The target is an AsmA-like C-terminal domain-containing protein from Reyranella, and the sequence used here may be a single domain of it. Its binding site combines several strands, a loop near the N-terminus and one face of a short helix. The binder is an antibody Fv.

Target: MRGTGRLAGSDGQAFGPADYDVDGYLMNTGRVVASGELRMPAEALTLAFGRNDLRLFTEDLGVLTVRFSGKRQNPNEEAAHIDVTEGLPPAKKWRH

Starting design: VH: EVQLQQSGPVLVKPGASVKISCKASGYGTWFYLHHWVRQSNGKSLEWIGRIENKLRQYSYKHNFKDKASLTVDKSSSTAYMELHSLTSEDSAVYYCARFMDGYWGQGTTLTVSS VL: QAVVTQESALTTSPGETVTLTCRSSTGAVGLFLWINWVQEKPDHLFTGLIAGTDFRVPGVPARFSGSLIGDKAALTITGAQTEDEAIYFCALSAHDDTVFGGGTKLTVL

Structure prediction before any mutation:
Amino acid sequence: MRGTGRLAGSDGQAFGPADYDVDGYLMNTGRVVASGELRMPAEALTLAFGRNDLRLFTEDLGVLTVRFSGKRQNPNEEAAHIDVTEGLPPAKKWRH
Amino acid sequence: EVQLQQSGPVLVKPGASVKISCKASGYGTWFYLHHWVRQSNGKSLEWIGRIENKLRQYSYKHNFKDKASLTVDKSSSTAYMELHSLTSEDSAVYYCARFMDGYWGQGTTLTVSS
Amino acid sequence: QAVVTQESALTTSPGETVTLTCRSSTGAVGLFLWINWVQEKPDHLFTGLIAGTDFRVPGVPARFSGSLIGDKAALTITGAQTEDEAIYFCALSAHDDTVFGGGTKLTVL
């Protein structure tokens, strides 16, 4: 699943446009999650990194709850790993 | 698709308090952040404040911090604004809005008349 | 205190493309503001058009689009219609403040 969105905090703080590339997984509980990469300007990633209240506003997938995973070693990187924890459509809709 | 339904118009005397409700329904996108805005007759929009539903975080414009109190009720998907110590200058149409996804309530007319 | 400036009035014709702008006194309208465009029609009917600079609110006609142009936020109506005659507000939001523009009265003749 690839596309574009805008990243923001639940407090309304904007972090700007982002490109996402995530793979969806159906959990044994029936819950759908995803993981992959978010690409955006390095300074925006630095400001957003470590927040626990991030939302990704997408045209194709709706509003997703996301979190960064791992550590940010290089502040000049324009990509970071994300987990999508809420807001994904049912798994059947991903293939059509 | 989200609808924001506000409580009806209110007429009160100076010094009163009122509570305006904003109920979310008609689900398309889950989101919690509610903003409150007013428009006095012939004037531009004024931002009053916001409340984040999940974390119960709130912020007020400086000139409204003693005028307004924002709360939410998660079980009913309803946000509330209480306005205190009303004067005729508080007569306006009051709106709830979700700026993150662009939905607005229909407005609540408040008239403060001596 | 930031001041948000919009054109006070614009006139267009059916089928024309018109662009409304929104400028901040504190500098360029950047990527770290949540930018909304809202339409006001009689009687005090507010309809959100664009959220987050360019996200069209579901149900809003495709002729409405949002963007950044230079240091300003912009609302473009591609192929204006007579029912687009309204007042258009922009709102610039940060964490602890939101400031509205004065509104643009759009006339469609």

Measured binding data have no part in what follows: every structure and every effect is predicted. Binder residues carry H: or L: for the heavy or light chain, and target residues have no prefix. Numbering runs sequentially along each chain and follows no antibody scheme.

In the starting design, the first lead, the heavy chain meets the target loop at S10 and D11 and also reaches A8, D53 and F57. The light chain gathers around R6 and extends to F15, P17 and L47.

Trial 1. With L:L31D in place, predicted binding falls sharply. The leucine, in CDR-L1, rests against P17, whereas the aspartate variant yields no reliable pose. Losing a nonpolar contact may be the cost in this setting, but there is no structure to confirm it. The starting design remains the current lead.

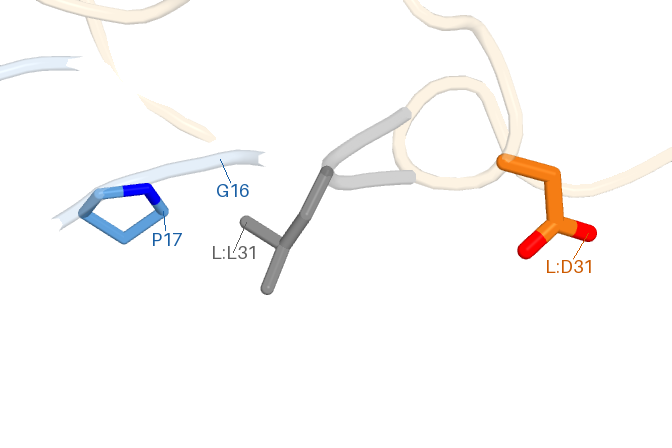
L:L31D is overlaid on the earlier pose near G16 and P17, with the old side chain gray, the new one orange and target residues blue. The close-ups each come from a single predicted structure, whose polar contacts are dashed; only those that persist from model to model count as bonds in the text.

Trial 2. Once L:T53A is introduced, the modelled interaction weakens greatly. This CDR-L2 threonine lies against R6, and with alanine the binder cannot be placed with confidence. Threonine's hydroxyl and branched shape may help hold the loop against the arginine. The swap is dropped.

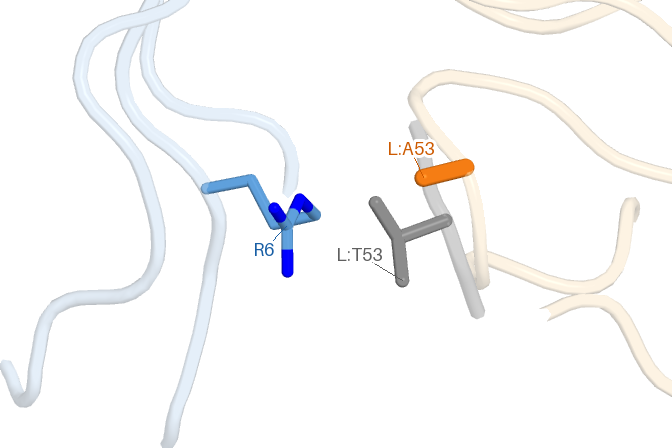
L:T53A is shown beside target R6.

Trial 3. Adding H:F31D to the binder should make binding tighter. The phenylalanine, in CDR-H1, only grazes R55, and the aspartate makes no lasting contact, so no direct interaction explains the gain. An acid may simply suit an exposed position near an arginine better than an underused aromatic ring does. This variant becomes the current lead.

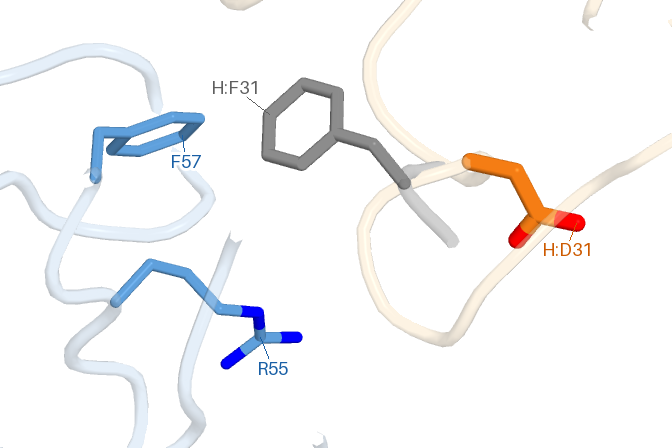
H:F31D is shown with target R55 and F57.

Trial 4. With H:L33Y in place, computed binding falls. The CDR-H1 leucine touches S10, and tyrosine reaches both S10 and D11. Elsewhere, L:F55 gains a contact with V63, while H:L55 loses its contact with D53. The larger ring may nudge the heavy chain out of its fit, and the lead keeps leucine.

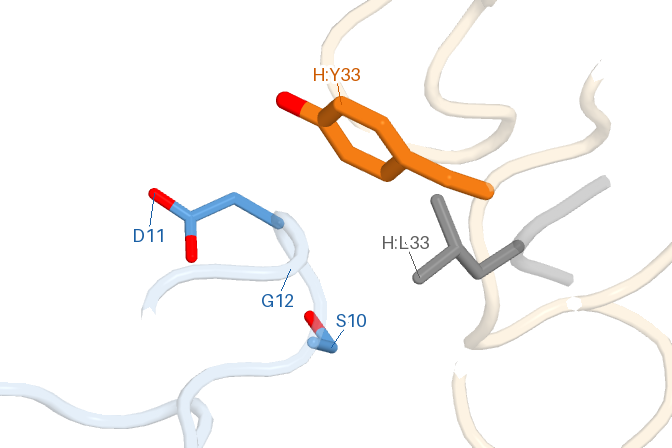
H:L33Y is shown next to target S10, D11 and G12.

Trial 5. Once L:T53M is introduced, the predicted interaction weakens. In the current lead the threonine only brushes R6, and methionine does no more, while L:F55 loses a contact with T58. Since both a shorter and a longer side chain fare worse, threonine may matter more for the shape of CDR-L2 than for the surface it covers. It stays.

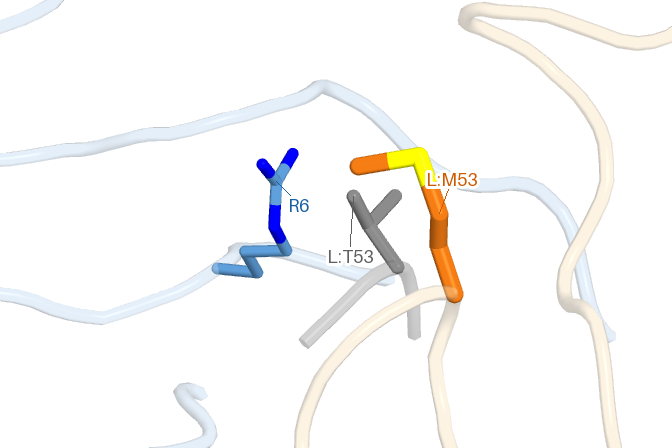
L:T53M is shown alongside target R6.

Trial 6. Adding L:D54F is expected to make binding much weaker. The aspartate, also in CDR-L2, forms a salt bridge with R6, and no dependable pose emerges without it. An aromatic ring can stack on an arginine but cannot balance its charge, which probably matters here. The lead is unchanged.

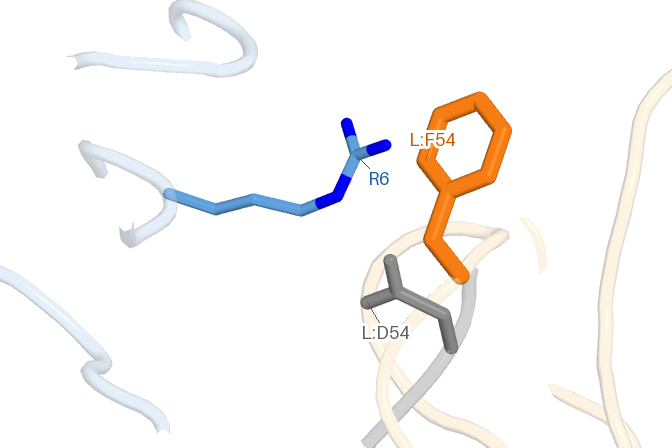
L:D54F is overlaid on the earlier pose beside target R6.

Trial 7. With H:L33F in place, modelled binding falls. Like tyrosine, phenylalanine extends the leucine's contact with S10 to D11, and again H:L55 parts from D53. The two rings behave alike with or without a hydroxyl, which points to bulk as the likely problem. Leucine is retained.

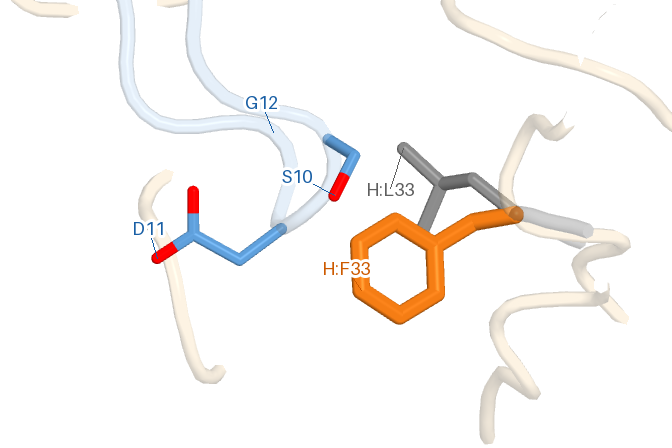
H:L33F is shown next to target S10, D11 and G12.

Trial 8. Once L:L31D is introduced into the current lead, the predicted interaction strengthens. Where leucine only rests on P17, aspartate forms a salt bridge with R6, makes a backbone-to-backbone hydrogen bond with G16 and lies against G16 and P17. Its neighbor L:F32 also gains a contact with E43. The added charge pairing and the closer seating of CDR-L1 plausibly account for the gain.

The same swap fares very badly in trial 1, and the two variants differ only by H:F31D. A swap's predicted effect can thus depend on a residue in the other chain, although the contacts do not reveal how. The current lead now carries H:F31D/L:L31D.

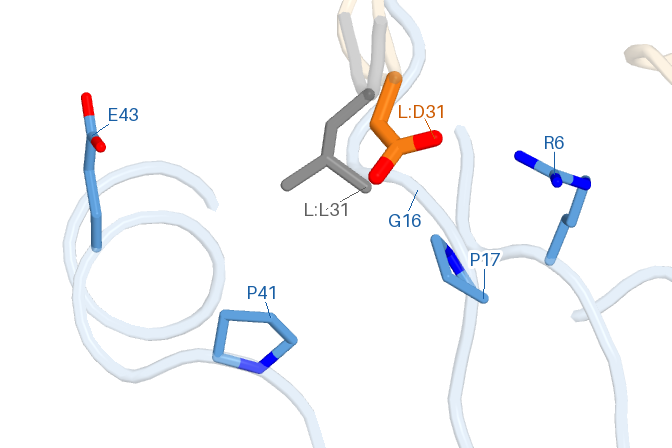
L:L31D is shown among target R6, G16, P17, P41 and E43.

Trial 9. Adding L:G52N should make binding far weaker. This CDR-L2 glycine hydrogen-bonds to R6 through its backbone, and the asparagine variant has no trustworthy pose. A backbone that approaches the target so closely may leave no room for a side chain. The lead keeps glycine.

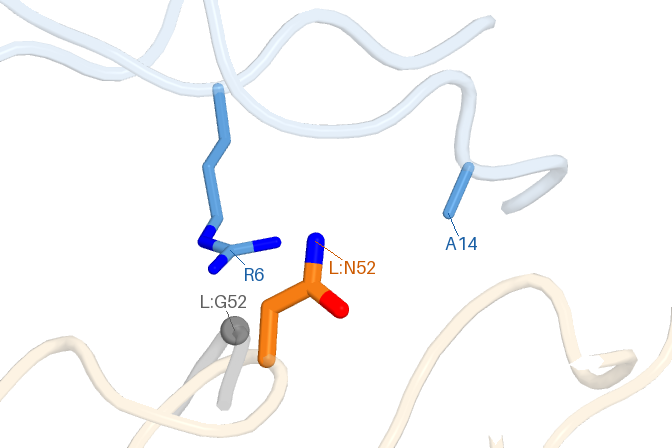
L:G52N is overlaid on the earlier pose near target R6 and A14.

Trial 10. With L:W34N in place, predicted binding falls steeply. The CDR-L1 tryptophan spans R6, A8, A14 and F57, and with asparagine no convincing complex forms. A small polar side chain presumably cannot cover this largely nonpolar patch as the broad indole ring does. The swap is discarded.

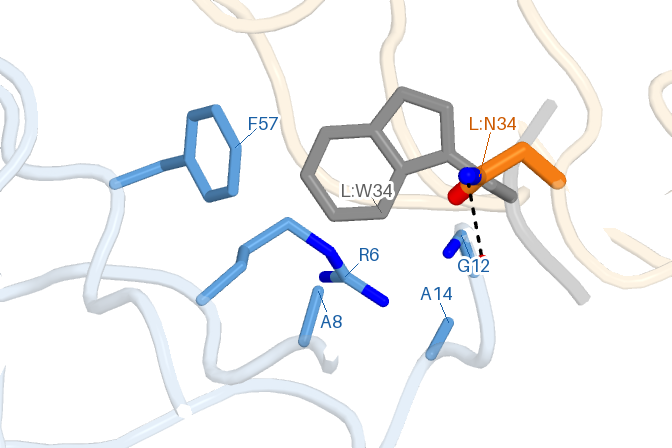
L:W34N is shown with target R6, A8, G12, A14 and F57.

Trial 11. Once L:F55Y is introduced, the computed interaction weakens greatly. The CDR-L2 phenylalanine sits against G5, R6 and F57. Tyrosine touches R6, A8 and F57, but with the binder in a different pose. The added hydroxyl may not fit the original arrangement, so even this conservative swap is not carried forward.

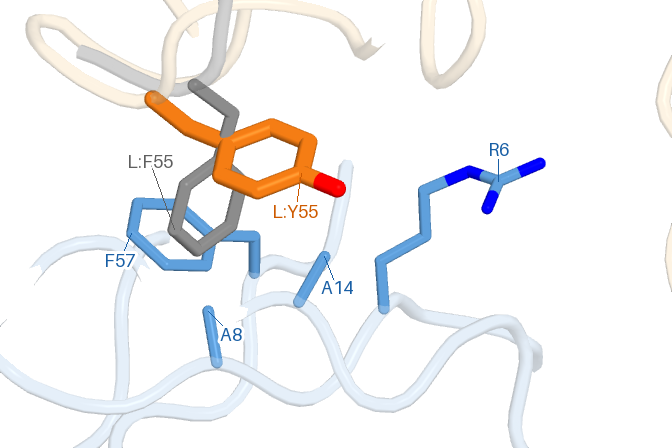
L:F55Y is shown near target R6, A8, A14 and F57, with the old binder overlaid on the new pose.

Trial 12. Adding L:D96G is predicted to make binding weaker. Neither residue at this CDR-L3 position holds a contact with the target, so the contacts offer no explanation. Glycine might loosen the loop, but that is conjecture. The aspartate stays.

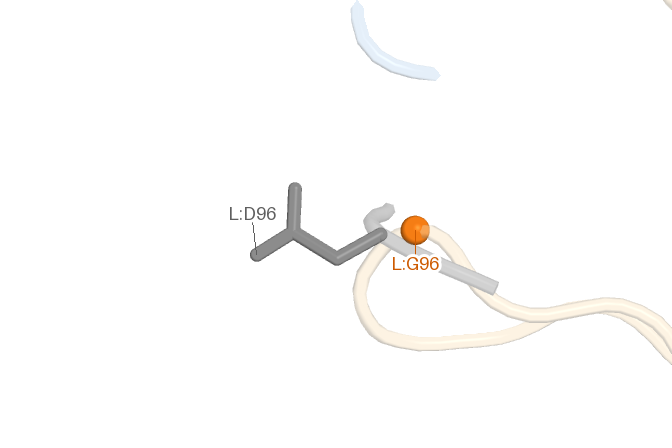
L:D96G is shown with no target residue close enough to draw.

Trial 13. With H:R50G in place, modelled binding falls sharply. The CDR-H2 arginine lies against D11 and hydrogen-bonds to its backbone, while glycine makes no persistent contact. Across the interface, L:F32 loses E43 and A44. H:Y32 gains a contact with R55, and H:K54 moves away from the like charge of R55, but these changes evidently do not compensate. The arginine appears to anchor the target loop, and it is kept.

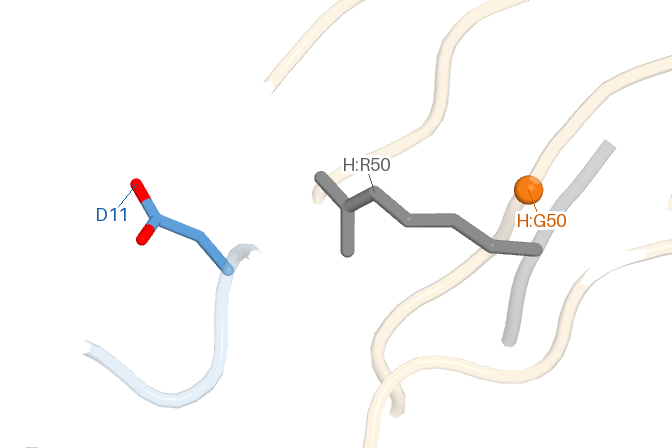
H:R50G is shown beside target D11.

Trial 14. Once L:F32L is introduced, the predicted interaction weakens. The CDR-L1 phenylalanine bridges F15 and the helix residues E43, A44 and L47, whereas leucine keeps only F15. H:R50 also stops resting against D11. Nonpolar character alone seems insufficient, because reaching the helix appears to take the larger ring. The lead is unchanged.

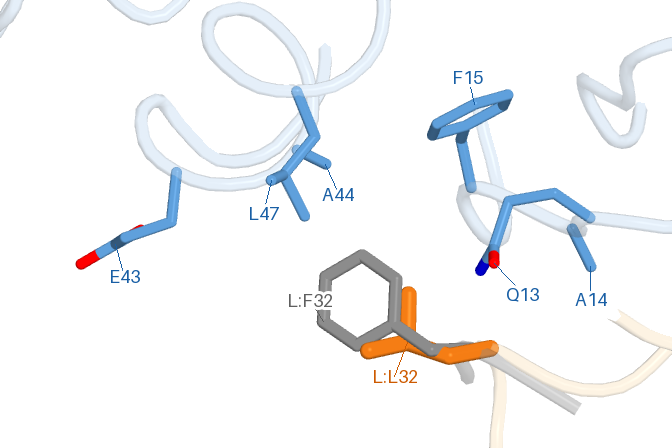
L:F32L is shown with target Q13, A14, F15, E43, A44 and L47.

Trial 15. Adding L:D54E should make binding much weaker. Glutamate keeps the aspartate's charge, yet it loses the salt bridge with R6 and finds no other steady contact. The pose shifts, separating H:W30 from V63, L:F32 from E43 and H:K54 from R55. Taken with L:D54F, this suggests that the position needs both a negative charge and a short reach. Aspartate is retained.

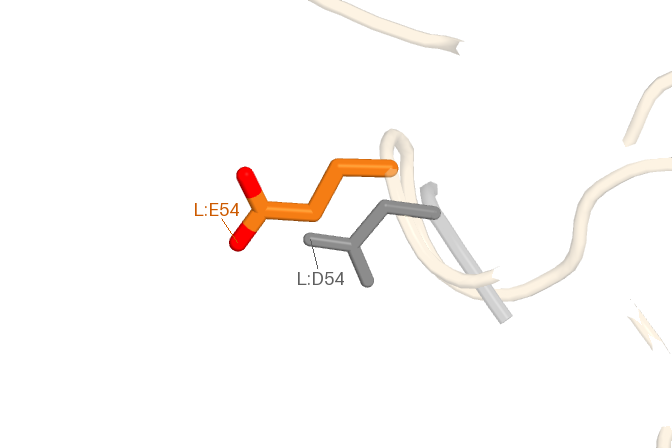
L:D54E is shown with the old binder overlaid on the new pose and no target residue near enough to draw.

Trial 16. With H:R50E in place, computed binding falls steeply. The arginine's contact with D11 and its hydrogen bond to that backbone give way to a variant with no credible pose. Like glycine, glutamate cannot act as the donor, and it would also bring a negative charge toward D11. The lead keeps arginine.

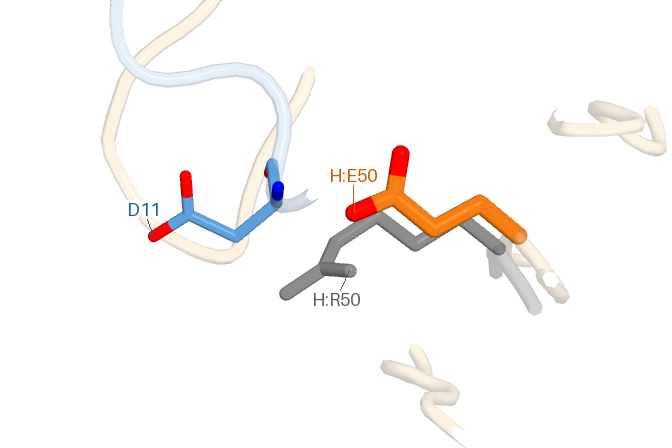
H:R50E is overlaid on the earlier pose beside target D11.

Trial 17. Once H:D31A is introduced, the predicted interaction weakens greatly. The aspartate has no stable contact with the target, yet the alanine variant cannot be posed reliably. Merely removing the phenylalanine therefore seems not to be the whole benefit in trial 3. Aspartate may contribute through loop shape or longer-range charge effects, which the contacts leave unresolved. The swap is dropped.

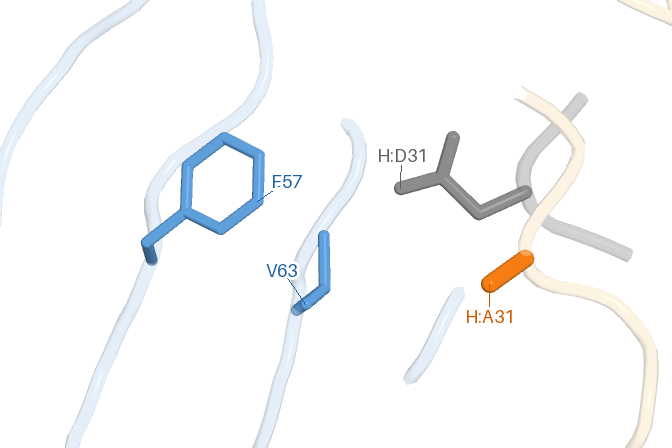
H:D31A is overlaid on the earlier pose near target F57 and V63.

The best design overall is the lead from trial 8, carrying H:F31D/L:L31D. It is predicted to bind far better than the starting design, with moderate confidence in the modelled interface.

Final design: VH: EVQLQQSGPVLVKPGASVKISCKASGYGTWDYLHHWVRQSNGKSLEWIGRIENKLRQYSYKHNFKDKASLTVDKSSSTAYMELHSLTSEDSAVYYCARFMDGYWGQGTTLTVSS VL: QAVVTQESALTTSPGETVTLTCRSSTGAVGDFLWINWVQEKPDHLFTGLIAGTDFRVPGVPARFSGSLIGDKAALTITGAQTEDEAIYFCALSAHDDTVFGGGTKLTVL

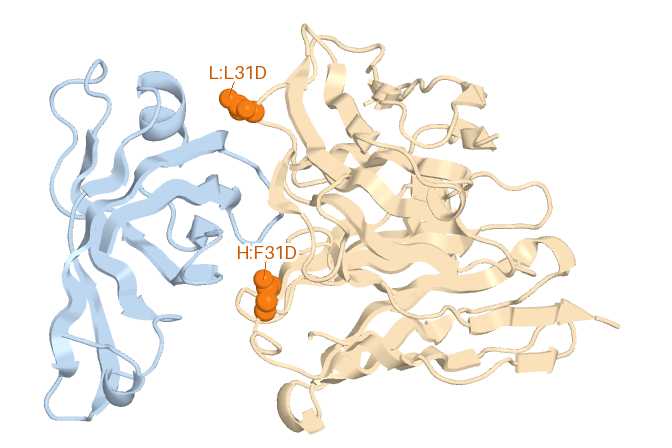
The whole final complex is shown with the target pale blue, the binder pale orange and the side chains that differ from the start as orange spheres.

The predictions favor a binder built around target R6. Short acids at L:D54 and L:D31 pair with its charge, the backbone of L:G52 hydrogen-bonds to it, and L:T53 rests alongside. Aromatic rings cover the neighboring surface: L:W34 over A8, A14 and F57, L:F55 against G5 and F57, and L:F32 between F15 and the helix. On the heavy chain, the predictions favor the long, positive hydrogen-bond donor H:R50 at D11 and a modestly sized leucine at H:L33. They also favor H:D31 and L:D96, although neither holds a steady contact. The aspartate at L:D31 is favored only in the company of H:D31.

The changes disfavored by the predictions are shrinking the rings at L:F32 and L:W34, adding a hydroxyl at L:F55, giving L:G52 a side chain, resizing L:T53, lengthening or neutralizing L:D54, placing a ring at H:L33, and removing or reversing the charge at H:R50. Against this target, the exact size and shape of a side chain appear to count as much as its chemical class.